The target is a mannose-6-phosphate isomerase-like protein (cupin superfamily) from Novosphingobium.

Target sequence: MRLPLIALTLIALPVSAMAQQPPATNAAITVPAADVQAKIAAAQAAVASGKPLPPMELLALAPYRANIEYRTSVGGASTHREENEFFYAIEGSGHLVTGGKLVAEKDGGRNVMGSAIEGGSGRDLAKGDWVMVPAGVAHWFDRIDGRLVLMSIKMPK

Starting minibinder sequence: MDDLKRPASEMSDEELESNFYEFIRFQMEEYEIAYKKFSNEEIAEALDGRDLEEIFEDFLDYLK

In silico complex, binder last:
Amino acid sequence: MRLPLIALTLIALPVSAMAQQPPATNAAITVPAADVQAKIAAAQAAVASGKPLPPMELLALAPYRANIEYRTSVGGASTHREENEFFYAIEGSGHLVTGGKLVAEKDGGRNVMGSAIEGGSGRDLAKGDWVMVPAGVAHWFDRIDGRLVLMSIKMPK
Amino acid sequence: MDDLKRPASEMSDEELESNFYEFIRFQMEEYEIAYKKFSNEEIAEALDGRDLEEIFEDFLDYLK
Repeated sequence: MRLPLIALTLIALPVSAMAQQPPATNAAITVPAADVQAKIAAAQAAVASGKPLPPMELLALAPYRANIEYRTSVGGASTHREENEFFYAIEGSGHLVTGGKLVAEKDGGRNVMGSAIEGGSGRDLAKGDWVMVPAGVAHWFDRIDGRLVLMSIKMPK
Repeated sequence: MDDLKRPASEMSDEELESNFYEFIRFQMEEYEIAYKKFSNEEIAEALDGRDLEEIFEDFLDYLK
């Protein structure tokens, strides 16, 4: 049985060490398209096997992070207090609601979570669409048409 | 999730680990409503090799 990674990390690392990332170089960070497709295939396999599927890291250069999100069902709504979030629809389709008011709002720290949005503005999303959600604006993918595969990047405002 | 708001210094290592996984489940509800059904071990395996520092920073902010 592997020790939970967080227990070892949380106890052993001071806050300043956890805020540090490996020093950046002046080299570009590249993720080839084949590697992106391999991650999507792995996500599909994980879902088919009934395994949990958190967002998958695509690349990171602190403070910026880009992930793949492989969504197959409607989840909760959220607001990112201090980050703008860009989405690119890699595959699939669904519907996105932005703005409005979070239902059953709960404070999750940097994020405010809810079960849904009341009000707001909706739009369909399809492969190739681009979206920018401002910091402090709620967002909710309230319909998923089989799957919706997104690249997301959170950018401190 | 409400009962997780205690100072980390008041938690045993076991409580801290358990509460962190509950926080992860809470954060991941955005992506999957049924995310609560997964064990700590299943979540840890799914997160293996990921940068947990961001999630941990969010957990610390939540505890404040």

All structures and binding outcomes described here came from computational prediction, and none was measured.

## Variant 1: L47->M

Binder L47, in the loop after helix 3, rested against target P54. Compared with the starting design, L47->M produced tighter predicted binding. Methionine kept the P54 contact while the binder shifted, moving its R50 away from target M56 and toward target R65. The more flexible hydrophobic chain may have fitted the proline ring better. This variant became the working design.

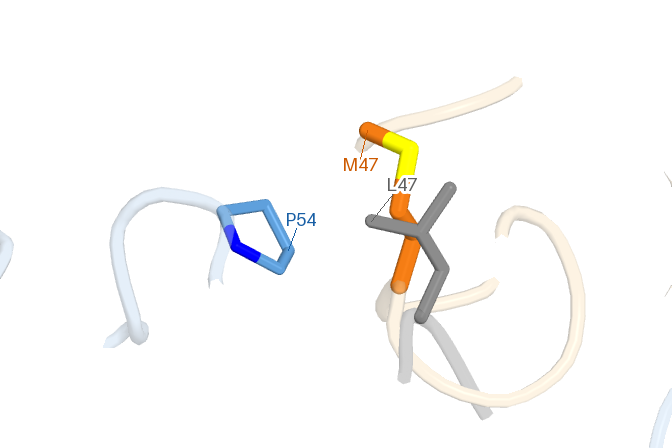
L47->M beside target P54, with the old side chain in gray, the new one in orange and target residues in blue. These views use one predicted model apiece and draw its polar contacts as dashes; a bond that most other predictions lack is treated as absent in the text.

## Variant 2: E17->R and E42->D

Binder E17, in helix 1, had no consistent partner in the working design, while E42, in helix 3, lay against target P52. Calculations indicated that E17->R with E42->D strongly disfavored complex formation. The variant could not be placed reliably on the target. The shorter aspartate may have fallen short of P52, but the charge reversal at position 17 could also have been responsible. Neither mutation was kept.

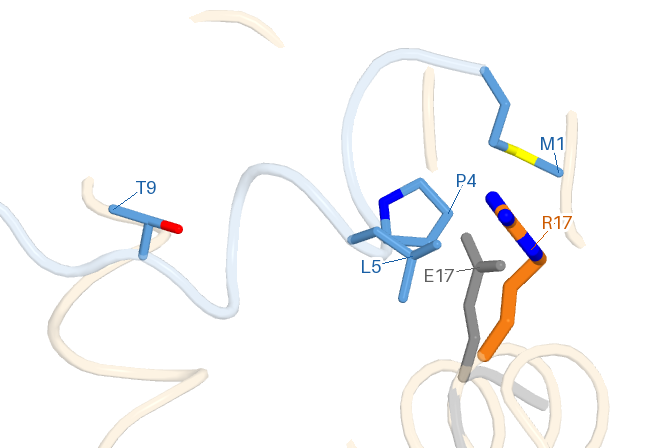
E17->R with target M1, P4, L5 and T9.

## Variant 3: A8->P and F26->E

Binder A8, in a loop, made a backbone hydrogen bond to target R2, and F26, in helix 1, nestled against target K106, G108 and M113. The complex bearing A8->P and F26->E was predicted to be looser than with the working design, and its arrangement was uncertain. Glutamate probably made a poor substitute for a ring covering nonpolar surface, though proline might also have distorted the loop. Both were dropped.

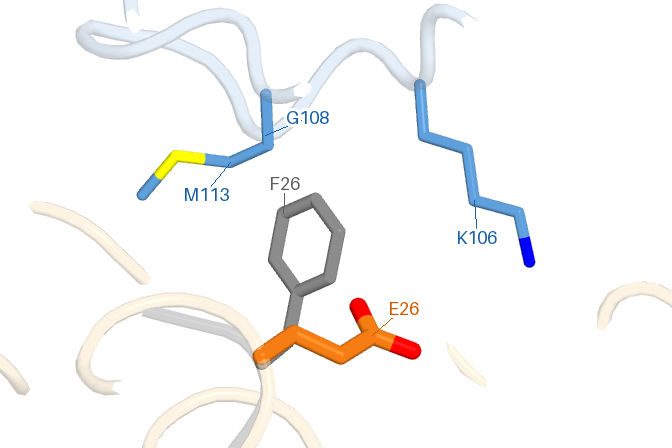
F26->E, overlaid on the earlier design's pose, with target K106, G108 and M113.

## Variant 4: Q27->R and E54->R

Binder Q27, in helix 1, hydrogen-bonded to target N111, and E54, in helix 4, formed a salt bridge with target R65. With Q27->R and E54->R, binding rose in the model.

R27 now sat near target K154 and R54 lay against target R65, both pairings of like charges. However, the binder also repositioned. Its E30 reached target M113, and its R50 and D51 drew away from the like-charged target R65 and E57, respectively. That rearrangement may have outweighed the lost polar bonds, though neither arginine could be credited alone. Both entered the working design.

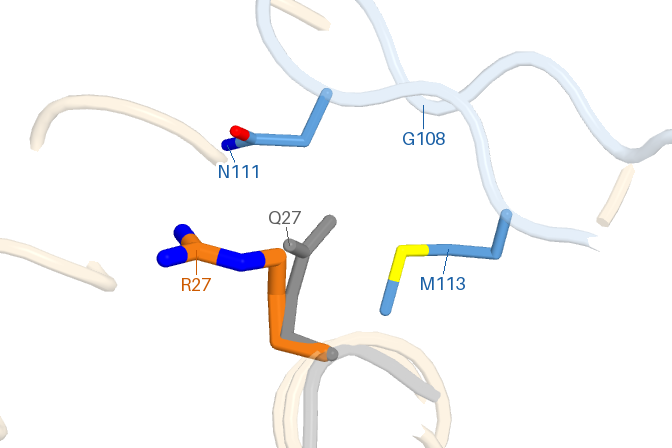
Q27->R with target G108, N111 and M113.

## Variant 5: E17->D and D58->E

Binder E17 still lacked a regular partner, and D58, in helix 4, only grazed target R110. Against the working design, E17->D with D58->E gave tighter predicted binding. D17 touched target P4, while E58 lay along target R110 and hydrogen-bonded to target N111. Binder R27 left the vicinity of target K154, although binder D51 again approached target E57. Glutamate's extra methylene plausibly supplied useful reach at position 58, but the two mutations were not separated. Both were carried forward.

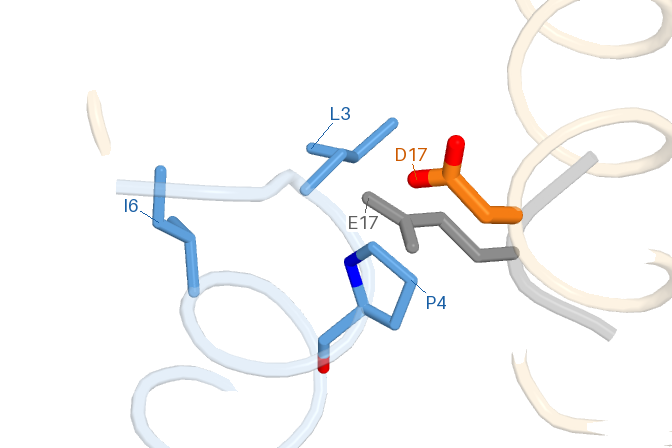
E17->D with target L3, P4 and I6.

## Variant 6: F26->M and Y31->F

In helix 1, binder F26 covered target K106, G108 and M113, while Y31 touched target E69 and hydrogen-bonded to target K154. Calculations indicated that F26->M with Y31->F strongly disfavored the complex.

M26 retained K106 and G108 but lost M113. F31 lay against target E69 and R71, with no hydroxyl for K154. The binder moved, and its K5 gained a salt bridge with target D107, but its R27 and E30 lost their packing against target N111 and S78. Losing either the ring or the hydroxyl could have unsettled this helix. The pair was discarded.

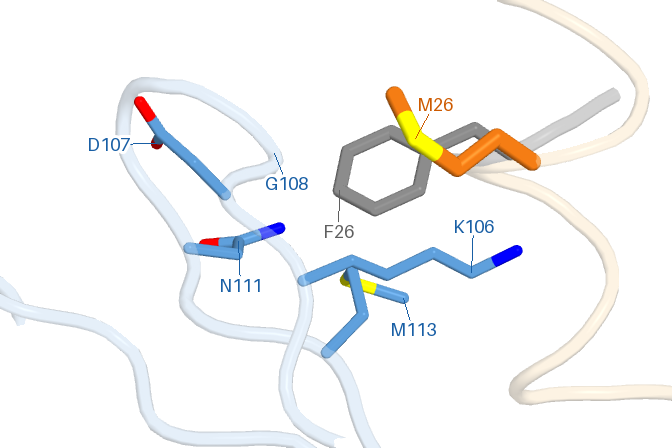
F26->M with target K106, D107, G108, N111 and M113.

## Variant 7: I24->M

Binder I24, in helix 1, made no persistent contact with the target. The complex bearing I24->M was predicted to be looser than with the working design. Methionine found no lasting partner either, and binder F38 gained a contact with target G50. The contacts did not explain the decline, which might have reflected packing within the binder. Isoleucine stayed.

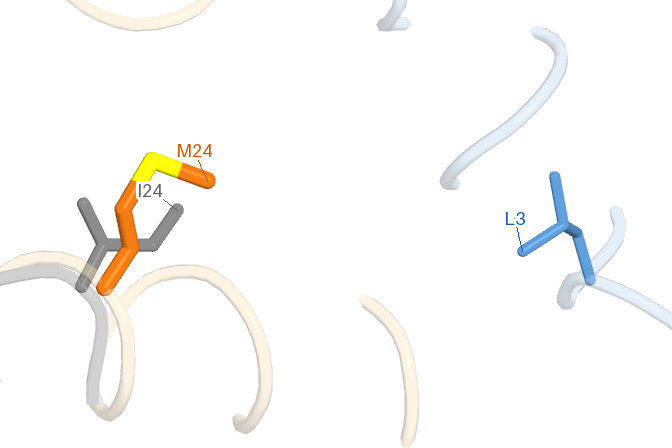
I24->M with target L3.

## Variant 8: I33->F and E42->Y

Binder I33, in helix 2, brushed target S73, V74 and G75, and E42 rested on target P52. With I33->F and E42->Y, modelled binding dropped sharply, and no dependable complex emerged. Tyrosine may have been too bulky beside P52, but its effect could not be distinguished from that of the phenylalanine. Neither was retained.

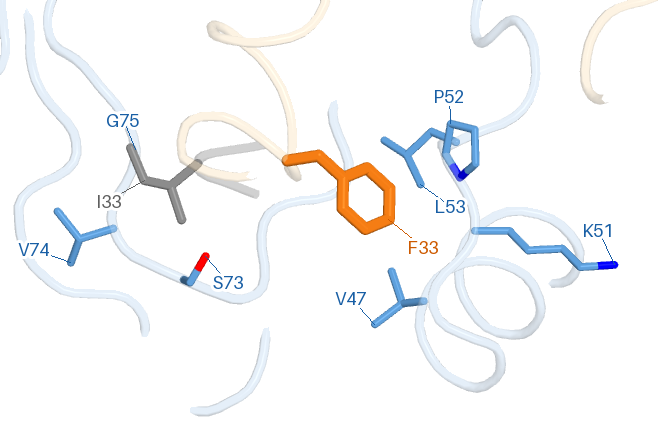
I33->F with target V47, K51, P52, L53, S73, V74 and G75.

## Variant 9: I33->M

Here binder I33, with its light touch on target S73 to G75, was changed alone. I33->M produced predicted binding about equal to the working design's. Methionine settled against target G75, and binder F20 picked up target I6. The slender side chain perhaps covered too little extra surface to matter, and it was not adopted.

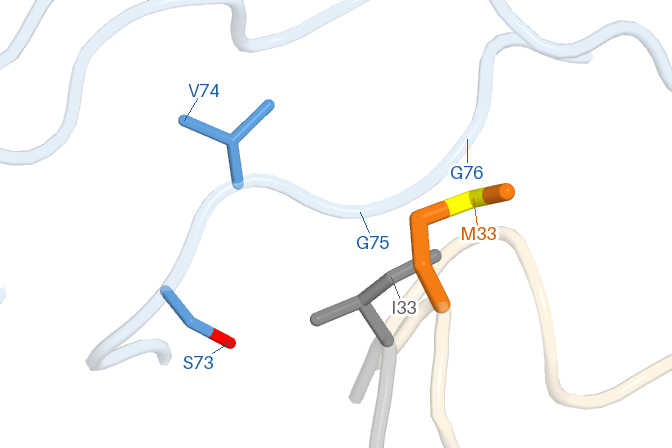
I33->M with target S73, V74, G75 and G76.

## Variant 10: R50->L

Binder R50, in helix 4, formed a salt bridge with target E57 in the working design. Calculations indicated that R50->L strongly disfavored complex formation, leaving the binder's placement unresolved. Leucine could not pair with a carboxylate, and removing the arginine may also have left binder D51 facing target E57 with less positive charge to offset the repulsion. Arginine stayed.

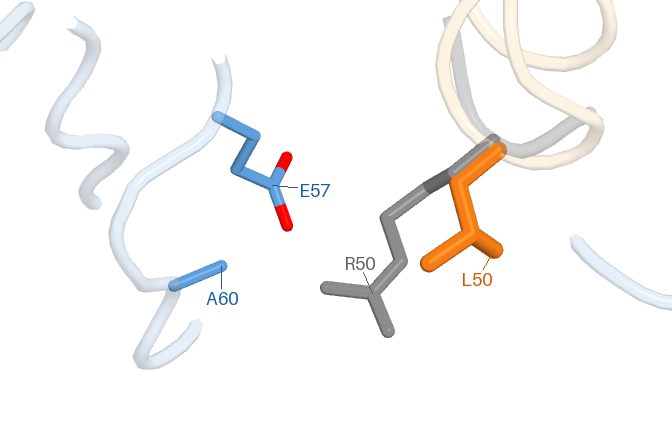
R50->L, overlaid on the earlier design's pose, with target E57 and A60.

## Variant 11: E42->K

Binder E42 contacted target P52, next to target K51. The complex bearing E42->K was predicted to be much looser than with the working design. Lysine still touched P52, but the binder changed position. Its Y35 and M47 gained target L53 and P55, respectively, while its M1 and R27 lost target K106 and N111.

A positive charge near K51 may have prompted the move. Since the variant with aspartate here had also fared badly, albeit with a second mutation, length might have mattered as well as charge. Glutamate was kept.

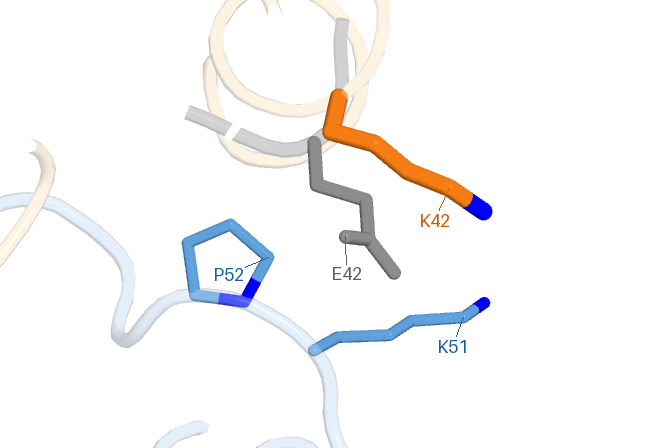
E42->K with target K51 and P52.

## Variant 12: E32->L and F56->Y

Binder E32, in the loop after helix 1, touched target L53 and hydrogen-bonded to its backbone. F56, in helix 4, had no stable target partner. With E32->L and F56->Y, binding fell steeply in the model, which gave no trustworthy arrangement. Leucine's side chain could not make that hydrogen bond, a plausible cause, though the added hydroxyl at position 56 might have disturbed the binder itself. Both were set aside.

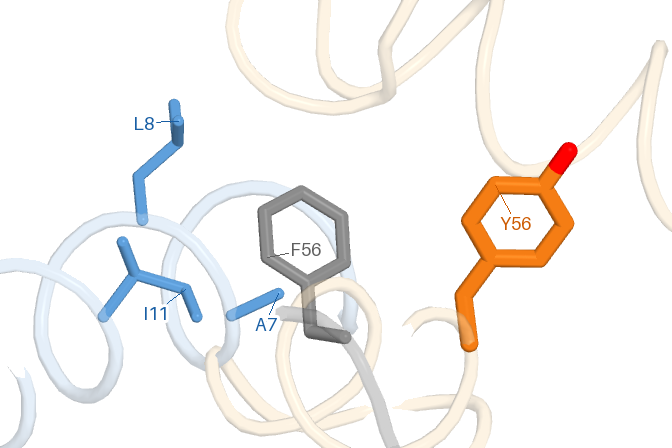
F56->Y, overlaid on the earlier design's pose, with target A7, L8 and I11.

## Variant 13: F20->W and E42->Q

Binder F20, in helix 1, leaned on target A7, and E42 on target P52. Compared with the working design, F20->W with E42->Q produced looser predicted binding. W20 met target I6 instead, and Q42 kept P52. As the binder shifted, its E30 gained a salt bridge with target R71, but its R50 lost the bridge to target E57 and its E58 came away from target R110. Either the larger ring or the missing charge could have loosened helix 4's hold. Neither mutation was carried forward.

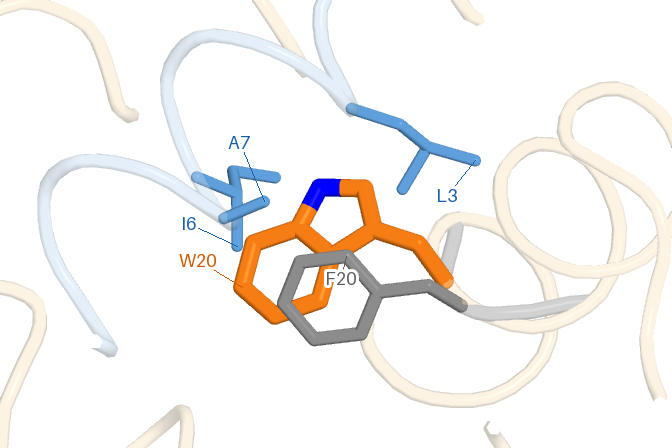
F20->W with target L3, I6 and A7.

## Variant 14: I33->W

Binder I33 still only skimmed target S73 to G75. Calculations indicated that I33->W favored complex formation. Tryptophan spread over target G75, G76 and S115, while binder E29 gained packing against target K106 and binder E30 moved away from the like-charged target E85.

Glycines leave their backbone exposed, and the broad, flat indole probably covered it better than isoleucine or methionine had. This also suggested that the earlier decline with phenylalanine here owed more to the accompanying E42->Y. W33 joined the working design.

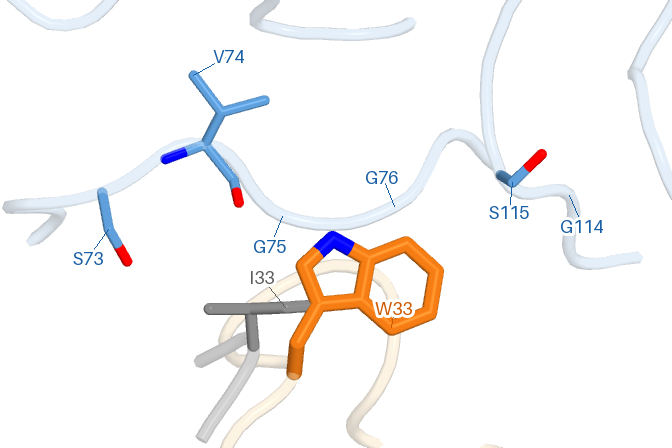
I33->W with target S73, V74, G75, G76, G114 and S115.

## Variant 15: Y35->F

Binder Y35, in helix 2, lay against target P52. The complex bearing Y35->F was predicted to be about as tight as with the working design. Phenylalanine touched both P52 and P54 of the target, while binder Y31 lost target R71 and binder E30 returned toward target E85. The ring apparently mattered more than the hydroxyl on this proline-rich surface. Tyrosine remained.

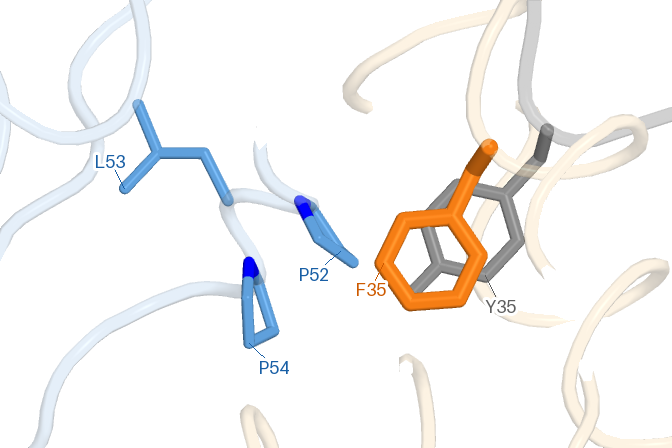
Y35->F with target P52, L53 and P54.

## Variant 16: E29->F and E30->M

At the end of helix 1, binder E29 formed a salt bridge with target K106 and a backbone-to-backbone hydrogen bond with target G76. Binder E30 hydrogen-bonded to target S78, touched target M113 and bonded through its backbone to target R71. With E29->F and E30->M, modelled binding dropped heavily, and the binder had no well-defined position. Nonpolar side chains could supply neither the salt bridge nor the S78 bond, which probably undermined this polar anchor, although each mutation's share was unknown. Both were discarded.

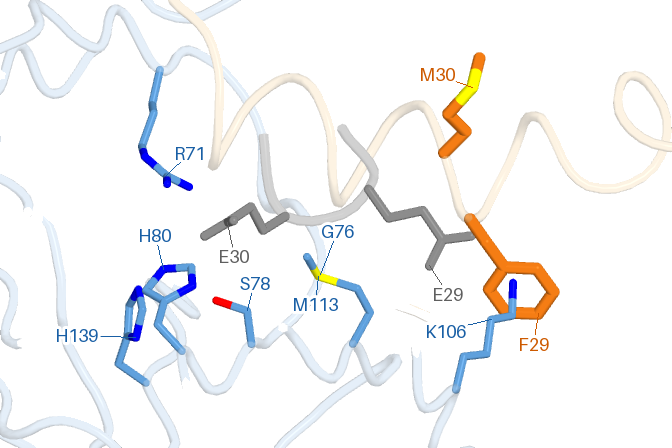
E30->M and E29->F, overlaid on the earlier design's pose, with target R71, G76, S78, H80, K106, M113 and H139.

## The final design and what the target favored

The best design was variant 14, carrying E17->D, Q27->R, I33->W, L47->M, E54->R and D58->E. It was predicted to bind far better than the starting design, with a confidently modelled interface.

Final sequence: MDDLKRPASEMSDEELDSNFYEFIRFRMEEYEWAYKKFSNEEIAEAMDGRDLERIFEEFLDYLK

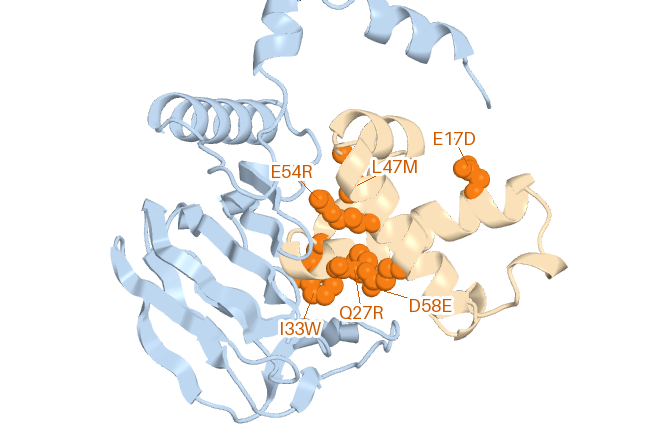
The final complex, with the target in pale blue, the binder in pale orange and side chains that differ from the start as orange spheres.

The predictions favored broad rings on the binder's first two helices: F26 against target K106, G108 and M113, Y31 against target P55, E69 and R71, and W33 across target G75, G76 and S115. Between them, they favored acidic E29 and E30, bonded to target K106 and S78, respectively. The evidence for positions 26 and 29 to 31 came only from paired mutations.

The target's P52 to P54 stretch suited nonpolar contacts from binder M28, F38, A46 and M47, with either tyrosine or phenylalanine at position 35. Binder position 42 did best as glutamate in every comparison. In helix 4, the predictions favored R50 opposite target E57, which binder R54 also reached in the final complex, and acidic residues at binder positions 57, 58 and 61 around target R110.

The clearest changes to avoid were lysine at binder position 42 and leucine at 50, followed by methionine at 24. More tentatively, the predictions argued against replacing F26 or exchanging the bonded glutamates at 29, 30 and 32 for hydrophobic residues.